# Review of minibinder substitutions against a bacterial bulb-type lectin domain-containing protein

The target was a bacterial bulb-type lectin domain-containing protein.

Target sequence: MPPNCWRSAISRITGRSRHQDDAAGSENYATTPVNAEFVGEHVPGNRVWNGTHVKYLTEQERQLYLLRAADGLLYDSQGRIYDTSAARTLWSPEGGRAIFAMDRNGRIYSAPHHILGQFHHSSFLAGRPVAGAGEIEVRQGRVVLISDHSTHYRPAREFTAQVLDSLNKQGIPAEEITVEFHQPPSVGS

Starting binder sequence: MELAEFERELERLRVRFMRIVKASGLPWPYDVSDRIMKLLADAMNADPEKRQKLYDEMEYLVDNPYQ

Folding the sequences together gives this model.
Amino acid sequence: MPPNCWRSAISRITGRSRHQDDAAGSENYATTPVNAEFVGEHVPGNRVWNGTHVKYLTEQERQLYLLRAADGLLYDSQGRIYDTSAARTLWSPEGGRAIFAMDRNGRIYSAPHHILGQFHHSSFLAGRPVAGAGEIEVRQGRVVLISDHSTHYRPAREFTAQVLDSLNKQGIPAEEITVEFHQPPSVGS
Amino acid sequence: MELAEFERELERLRVRFMRIVKASGLPWPYDVSDRIMKLLADAMNADPEKRQKLYDEMEYLVDNPYQ
Repeated sequence: MPPNCWRSAISRITGRSRHQDDAAGSENYATTPVNAEFVGEHVPGNRVWNGTHVKYLTEQERQLYLLRAADGLLYDSQGRIYDTSAARTLWSPEGGRAIFAMDRNGRIYSAPHHILGQFHHSSFLAGRPVAGAGEIEVRQGRVVLISDHSTHYRPAREFTAQVLDSLNKQGIPAEEITVEFHQPPSVGS
Repeated sequence: MELAEFERELERLRVRFMRIVKASGLPWPYDVSDRIMKLLADAMNADPEKRQKLYDEMEYLVDNPYQ
């Protein structure tokens, strides 16, 4: 089944051994860099975004966007149940989706806003590589859908598989999540 | 094109683009959608005559996403 066929790919990408889950500062996931055409987008006067620049979050600032899982549900950094019903992204104008990015340690950051030339997927990790990026639909803490839709990163499907693996390790039932792919399958994966 | 009209027409254009891409069965055309977003950013800051020209270019890309 196309929507969920990548579950086998998760096992191949992340299923090395149980000791790879050690929390002693180990990197857990491969990363993919921001598309080169966006390099420098955070600098005032850049040539990427006429008249504006993208906000790159500091380490302290990104903590405000960190999602936390508890009891199968997602919560925001303030401990409130996460819900994207009022969120909008640039290519989902009907709403209900927020952008997200995941770092190499599986930490997921999400914001209810996606602002042309000012706040994009690259904002979360300050233009550094991501272990996954796209859009997320969350209803009363329940993750309903994730996508790989990010112009900045255009992640191959194995990176979206990493996001589901991270959510699953945090206790979110990944088998209930609809996955929306905008990238083709990887050849020879 | 005045800004308020542009914003209304832009919403229709986004829906049309999503429909065309979905009907194609092809992967998301990132180079085209990125170009559309950059034209959009320029159009927000343009006078009405230039905004109309930028809108027309966006409409062409929406209707020809895999050209």

All structures and outcomes here are computed predictions, and none has been tested experimentally.

1. Met37Asp changed a residue in the binder's second helix that lay against target Leu90, Trp91 and Leu116. Predicted binding was greatly reduced, and the starting design was kept. The variant could not be placed reliably on the target, probably because a short, charged side chain is costly to bury among nonpolar ones.

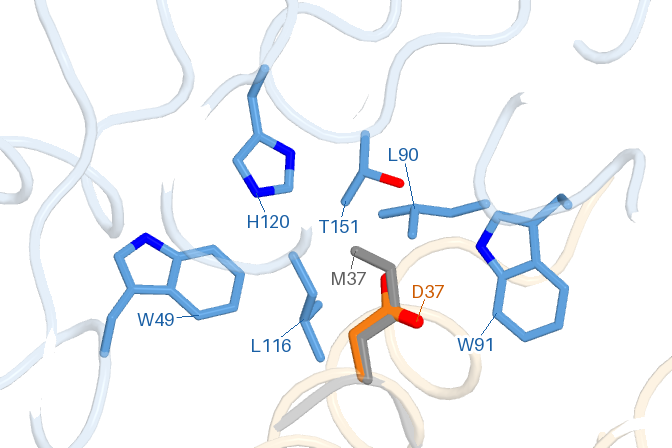
Met37Asp laid onto the earlier pose, with the old side chain gray, the new one orange and target residues, including Leu90, Trp91 and Leu116, blue. Dashes in these pictures mark polar contacts in a single prediction; the description keeps to bonds found in a majority of the models.

2. Trp28Met altered a binder loop residue that touched target Trp91, His149 and His182, with a hydrogen bond to His149 and a backbone-to-backbone one to His182. Relative to the start, the variant was predicted to bind far better, and it became the best design so far. Met28 kept both histidine contacts and the backbone bond, but not the Trp91 contact or the His149 hydrogen bond. Binder Val15 and Met18 reached target Glu94 and His149, respectively, and binder Tyr30 hydrogen-bonded to the backbone of target Ser150, although binder Asp31 lost its salt bridge to target Arg154. A slimmer, flexible side chain may have let its neighbours settle closer.

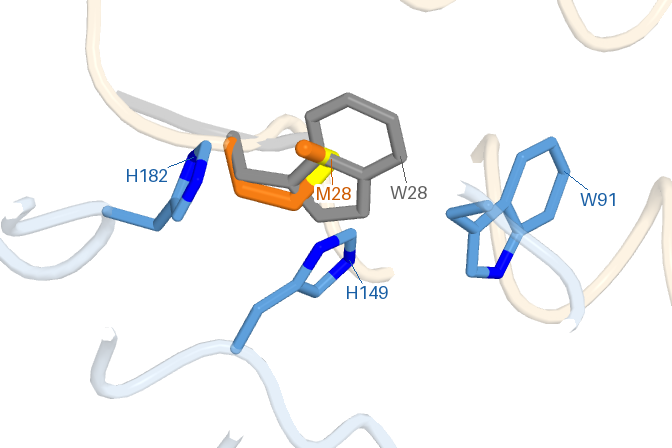
Trp28Met with target Trp91, His149 and His182.

3. Ala41Val enlarged a second-helix residue that now rested on target Trp49. The result was a decline in modelled binding, so alanine stayed. Val41 touched target Leu116 instead, and the binder took a different pose, suggesting that a branched side chain did not fit the earlier arrangement.

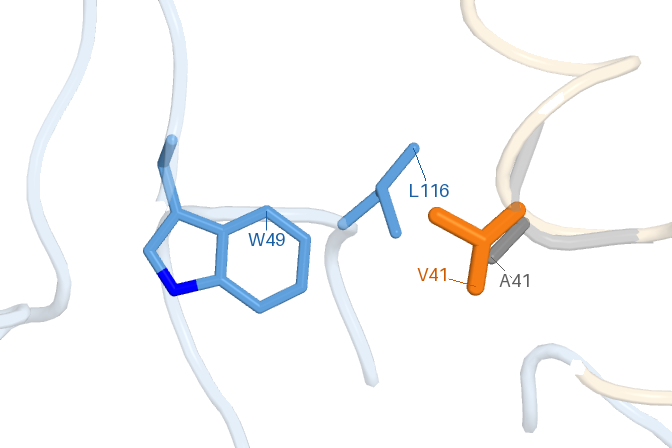
Ala41Val with target Trp49 and Leu116, the old binder laid onto the new pose.

4. Arg14Ala shortened a first-helix residue that lay along target Trp91 and Pro93 and hydrogen-bonded to the backbone of target Leu90. Predicted affinity fell sharply, and arginine was retained. No dependable complex emerged. Alanine presumably could replace neither the long packing surface nor the hydrogen bond donor.

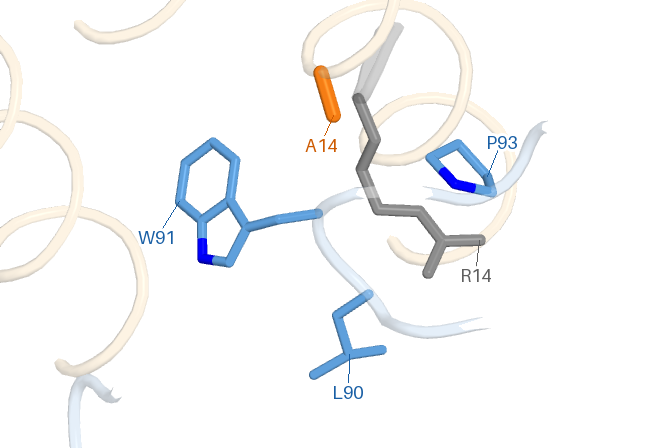
Arg14Ala with target Leu90, Trp91 and Pro93.

5. Tyr30Ala removed a second-helix ring that contacted target His149, Ser150, Thr151 and Arg154, along with its hydrogen bond to the Ser150 backbone. Computed binding was much weaker, and the substitution was dropped. The binder's position became uncertain, probably because a methyl group left most of this target loop uncovered.

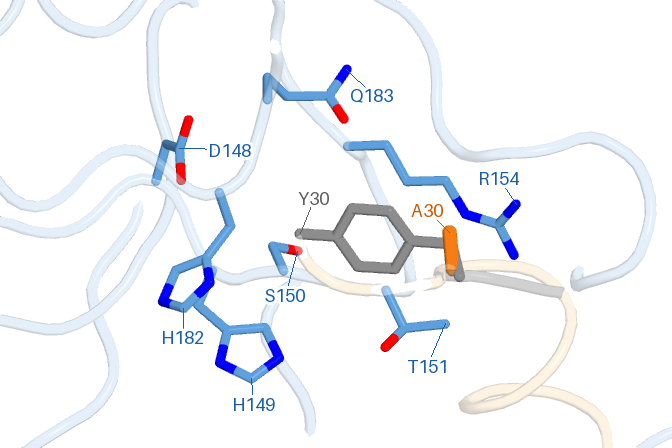
Tyr30Ala laid onto the earlier pose, near target His149, Ser150, Thr151 and Arg154.

6. Met28Phe put a ring at the binder loop position that touched target His149 and His182. Compared with the best design so far, the variant was expected to bind far worse, so Met28 remained. There was no trustworthy pose to inspect. Since tryptophan had also fared worse than methionine, the site may accommodate rigid aromatic groups poorly.

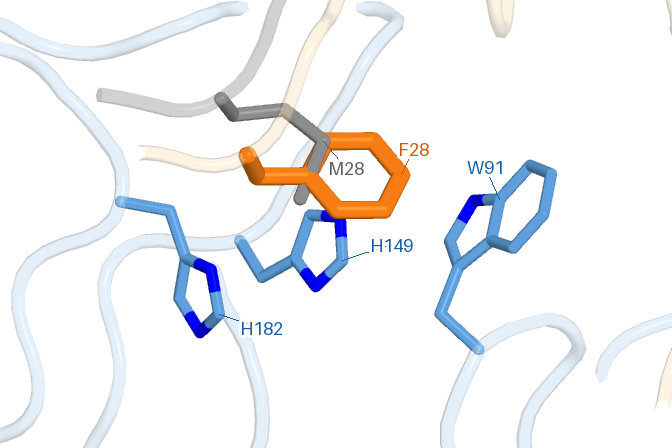
Met28Phe with target Trp91, His149 and His182.

7. Met28Tyr replaced the same methionine beside target His149 and His182. A large decline in predicted binding followed, and methionine again stayed. This variant also lacked a reliable placement. Its hydroxyl offered hydrogen bonding, but apparently could not offset the bulk or stiffness of the ring.

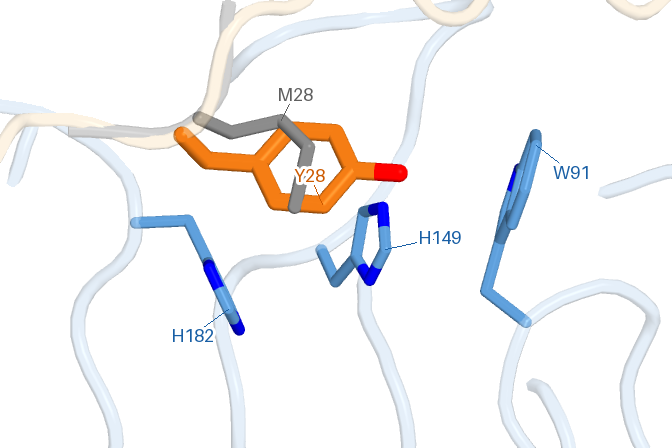
Met28Tyr laid onto the earlier pose, with target Trp91, His149 and His182.

8. Met18Phe changed a first-helix residue nestled against target Trp91 and His149. Predicted affinity dropped steeply, and Met18 was kept. The modelled complex was too uncertain to assign contacts. Both side chains are hydrophobic, so shape was the likelier problem: methionine can bend around neighbouring rings in ways phenylalanine cannot.

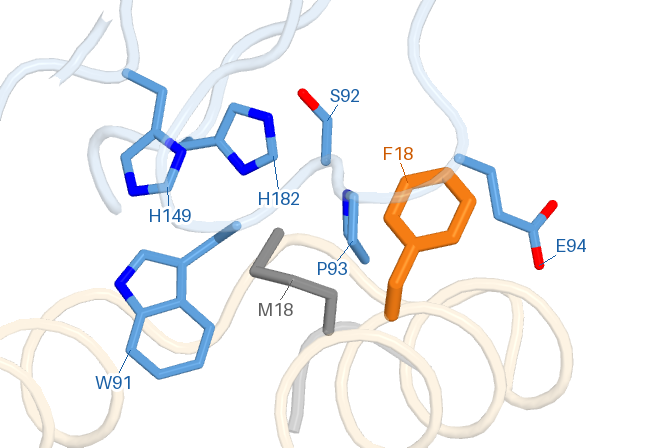
Met18Phe near target Trp91, Pro93 and His149.

9. Tyr30Gln exchanged the binder tyrosine that covered target His149, Ser150, Thr151 and Arg154. Modelled binding was greatly reduced, leaving tyrosine in place. No well-defined pose was found. Glutamine can form hydrogen bonds, so this result, together with that for alanine, suggested that the ring's broad surface and reach mattered.

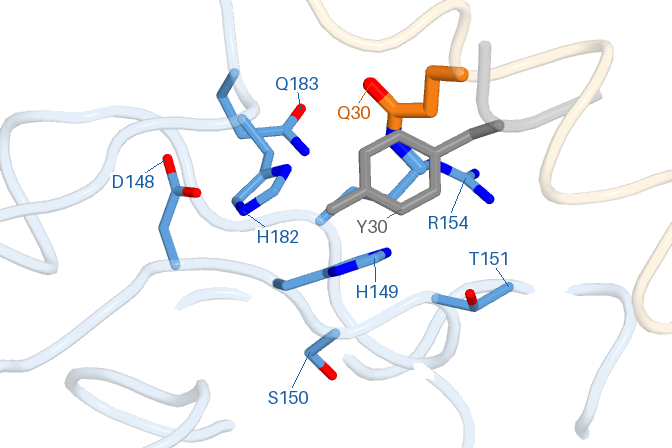
Tyr30Gln near target His149, Ser150, Thr151 and Arg154.

10. Arg14Tyr replaced the binder arginine that met target Trp91, Pro93 and the Leu90 backbone. Against the best design so far, the variant was predicted to bind far worse and was set aside. Its placement was unresolved. As neither alanine nor tyrosine had served, the position probably depended on arginine's combination of a flexible stem and a charged, hydrogen-bonding tip.

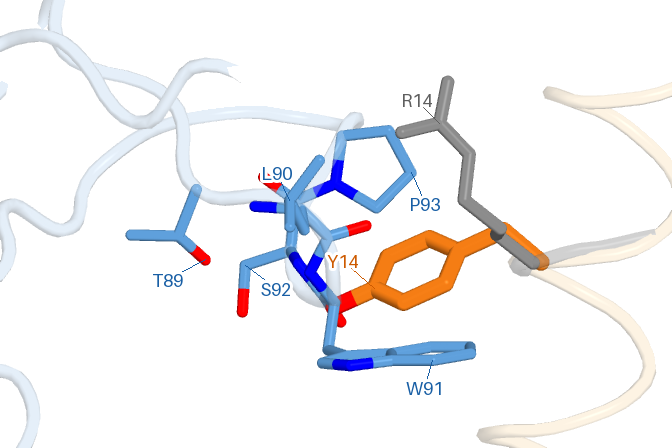
Arg14Tyr laid onto the earlier pose, near target Leu90, Trp91 and Pro93.

11. Asp34Ser changed a second-helix residue that touched target Thr151 and sat close to target Glu37. Predicted binding improved, and the substitution was carried forward with Trp28Met. Ser34 hydrogen-bonded to target Glu37, and binder Asp31 regained its salt bridge to target Arg154. The likely benefit was trading repulsion between two acids for a neutral hydrogen bond donor.

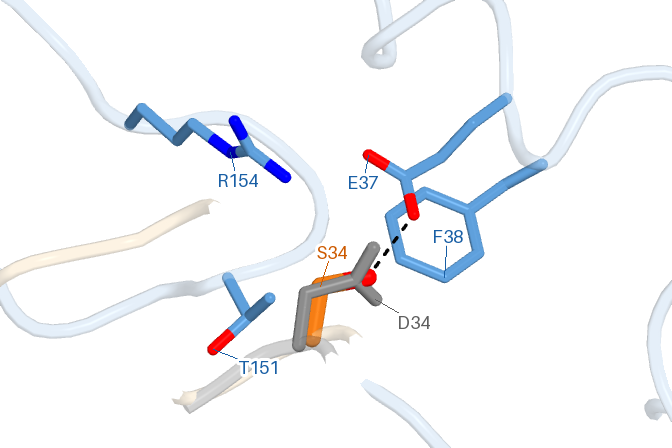
Asp34Ser with target Glu37, Phe38, Thr151 and Arg154.

12. Pro27Ile altered a binder loop residue that leaned on target Pro184. Predicted affinity went down markedly, and proline was retained. The pose shifted, with Ile27 meeting target Glu180 and His182. Despite some new contacts elsewhere, binder Arg14, Val15 and Met18 parted from target Trp91, Pro93 and His149, respectively. Proline's restricted backbone may have held the loop in a shape that seated the first helix.

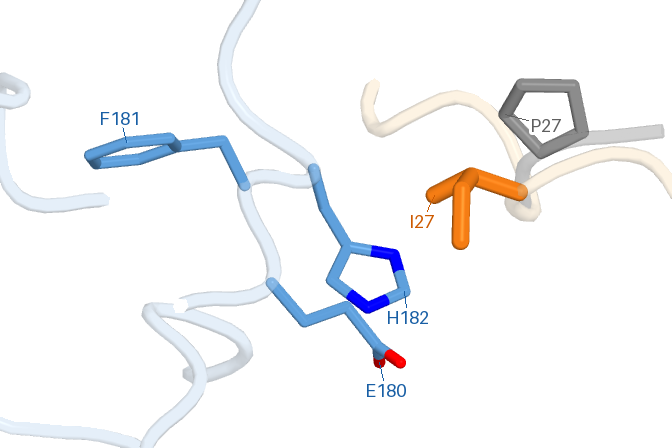
Pro27Ile with target Glu180, Phe181 and His182, the old binder laid onto the new pose.

13. Lys38Leu replaced a second-helix lysine that formed a salt bridge with target Glu37. Computed binding was essentially unchanged, so Lys38 stayed. Leu38 lay against target Val48 and Trp49, and this nonpolar contact may have roughly repaid the lost charge pair.

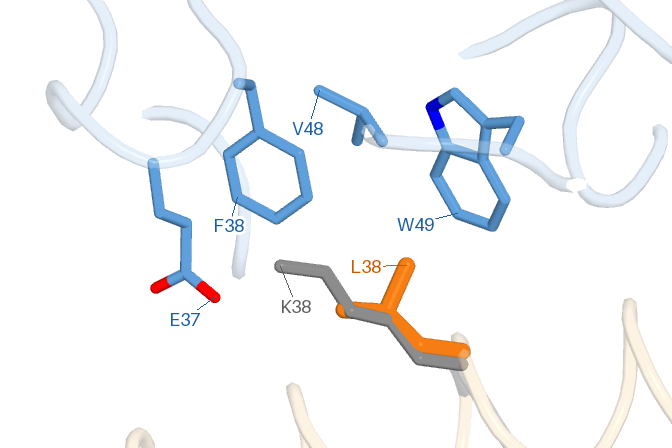
Lys38Leu with target Glu37, Phe38, Val48 and Trp49.

14. Leu40Gly removed a second-helix side chain that contacted target Leu116. Relative to the best design so far, the variant was expected to bind better, and it was adopted. Gly40 only grazed Leu116, but binder Ser33 gained a hydrogen bond to target Thr151 and binder Met37 reached target Phe38. Binder Asp31 also came near the like-charged target Glu37. Glycine usually destabilizes helices, but losing bulk here may have allowed a better fit nearby.

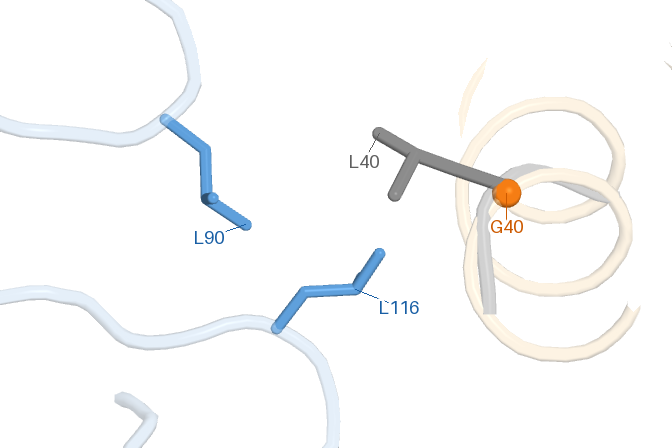
Leu40Gly with target Leu90 and Leu116.

15. Ser33Tyr enlarged a second-helix residue that touched target Trp91 and hydrogen-bonded to target Thr151. The outcome was a large decline in predicted binding, and serine was kept. Tyr33 contacted target Trp91 and His149 but lacked the hydrogen bond. Binder Met28 gained contact with Trp91, while binder Arg14, Val15 and Met18 lost theirs with target Trp91, Pro93 and His149, respectively. The ring probably crowded the first helix out of position.

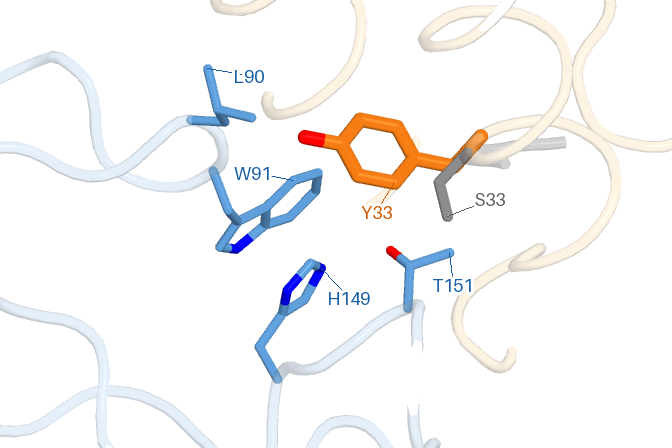
Ser33Tyr with target Leu90, Trp91, His149 and Thr151.

The best design overall was Trp28Met/Asp34Ser/Leu40Gly. It was predicted to bind far better than the start, with a confidently modelled interface.

Final binder sequence: MELAEFERELERLRVRFMRIVKASGLPMPYDVSSRIMKLGADAMNADPEKRQKLYDEMEYLVDNPYQ

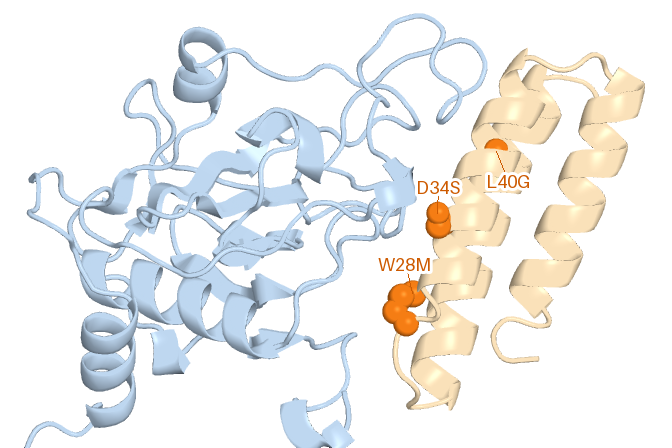
The final complex, with the target pale blue, the binder pale orange and the Trp28Met/Asp34Ser/Leu40Gly substitutions as orange spheres.

The predictions favored a binder that surrounded target Trp91, using Arg14, Phe17 and Met18 from its first helix and Ser33, Ile36 and Met37 from its second. Among those varied, the preferences were arginine at 14, flexible nonpolar side chains at 18 and 37, and a small hydrogen-bonding residue at 33. Alongside, they favored binder Tyr30 against the target loop from His149 to Arg154, binder Met28 against target His149 and His182, and binder Pro27 against target Pro184.

Near target Glu37, they favored a small, neutral donor at binder position 34, while position 38 accepted either a salt bridge or nonpolar packing. Binder positions 40 and 41 did best when small. The features to avoid, on these predictions, were acids at binder positions 34 and 37, aromatic rings at 14, 18, 28 and 33, extra bulk at 40 and 41, and loss of the binder's Arg14, Pro27 or Tyr30.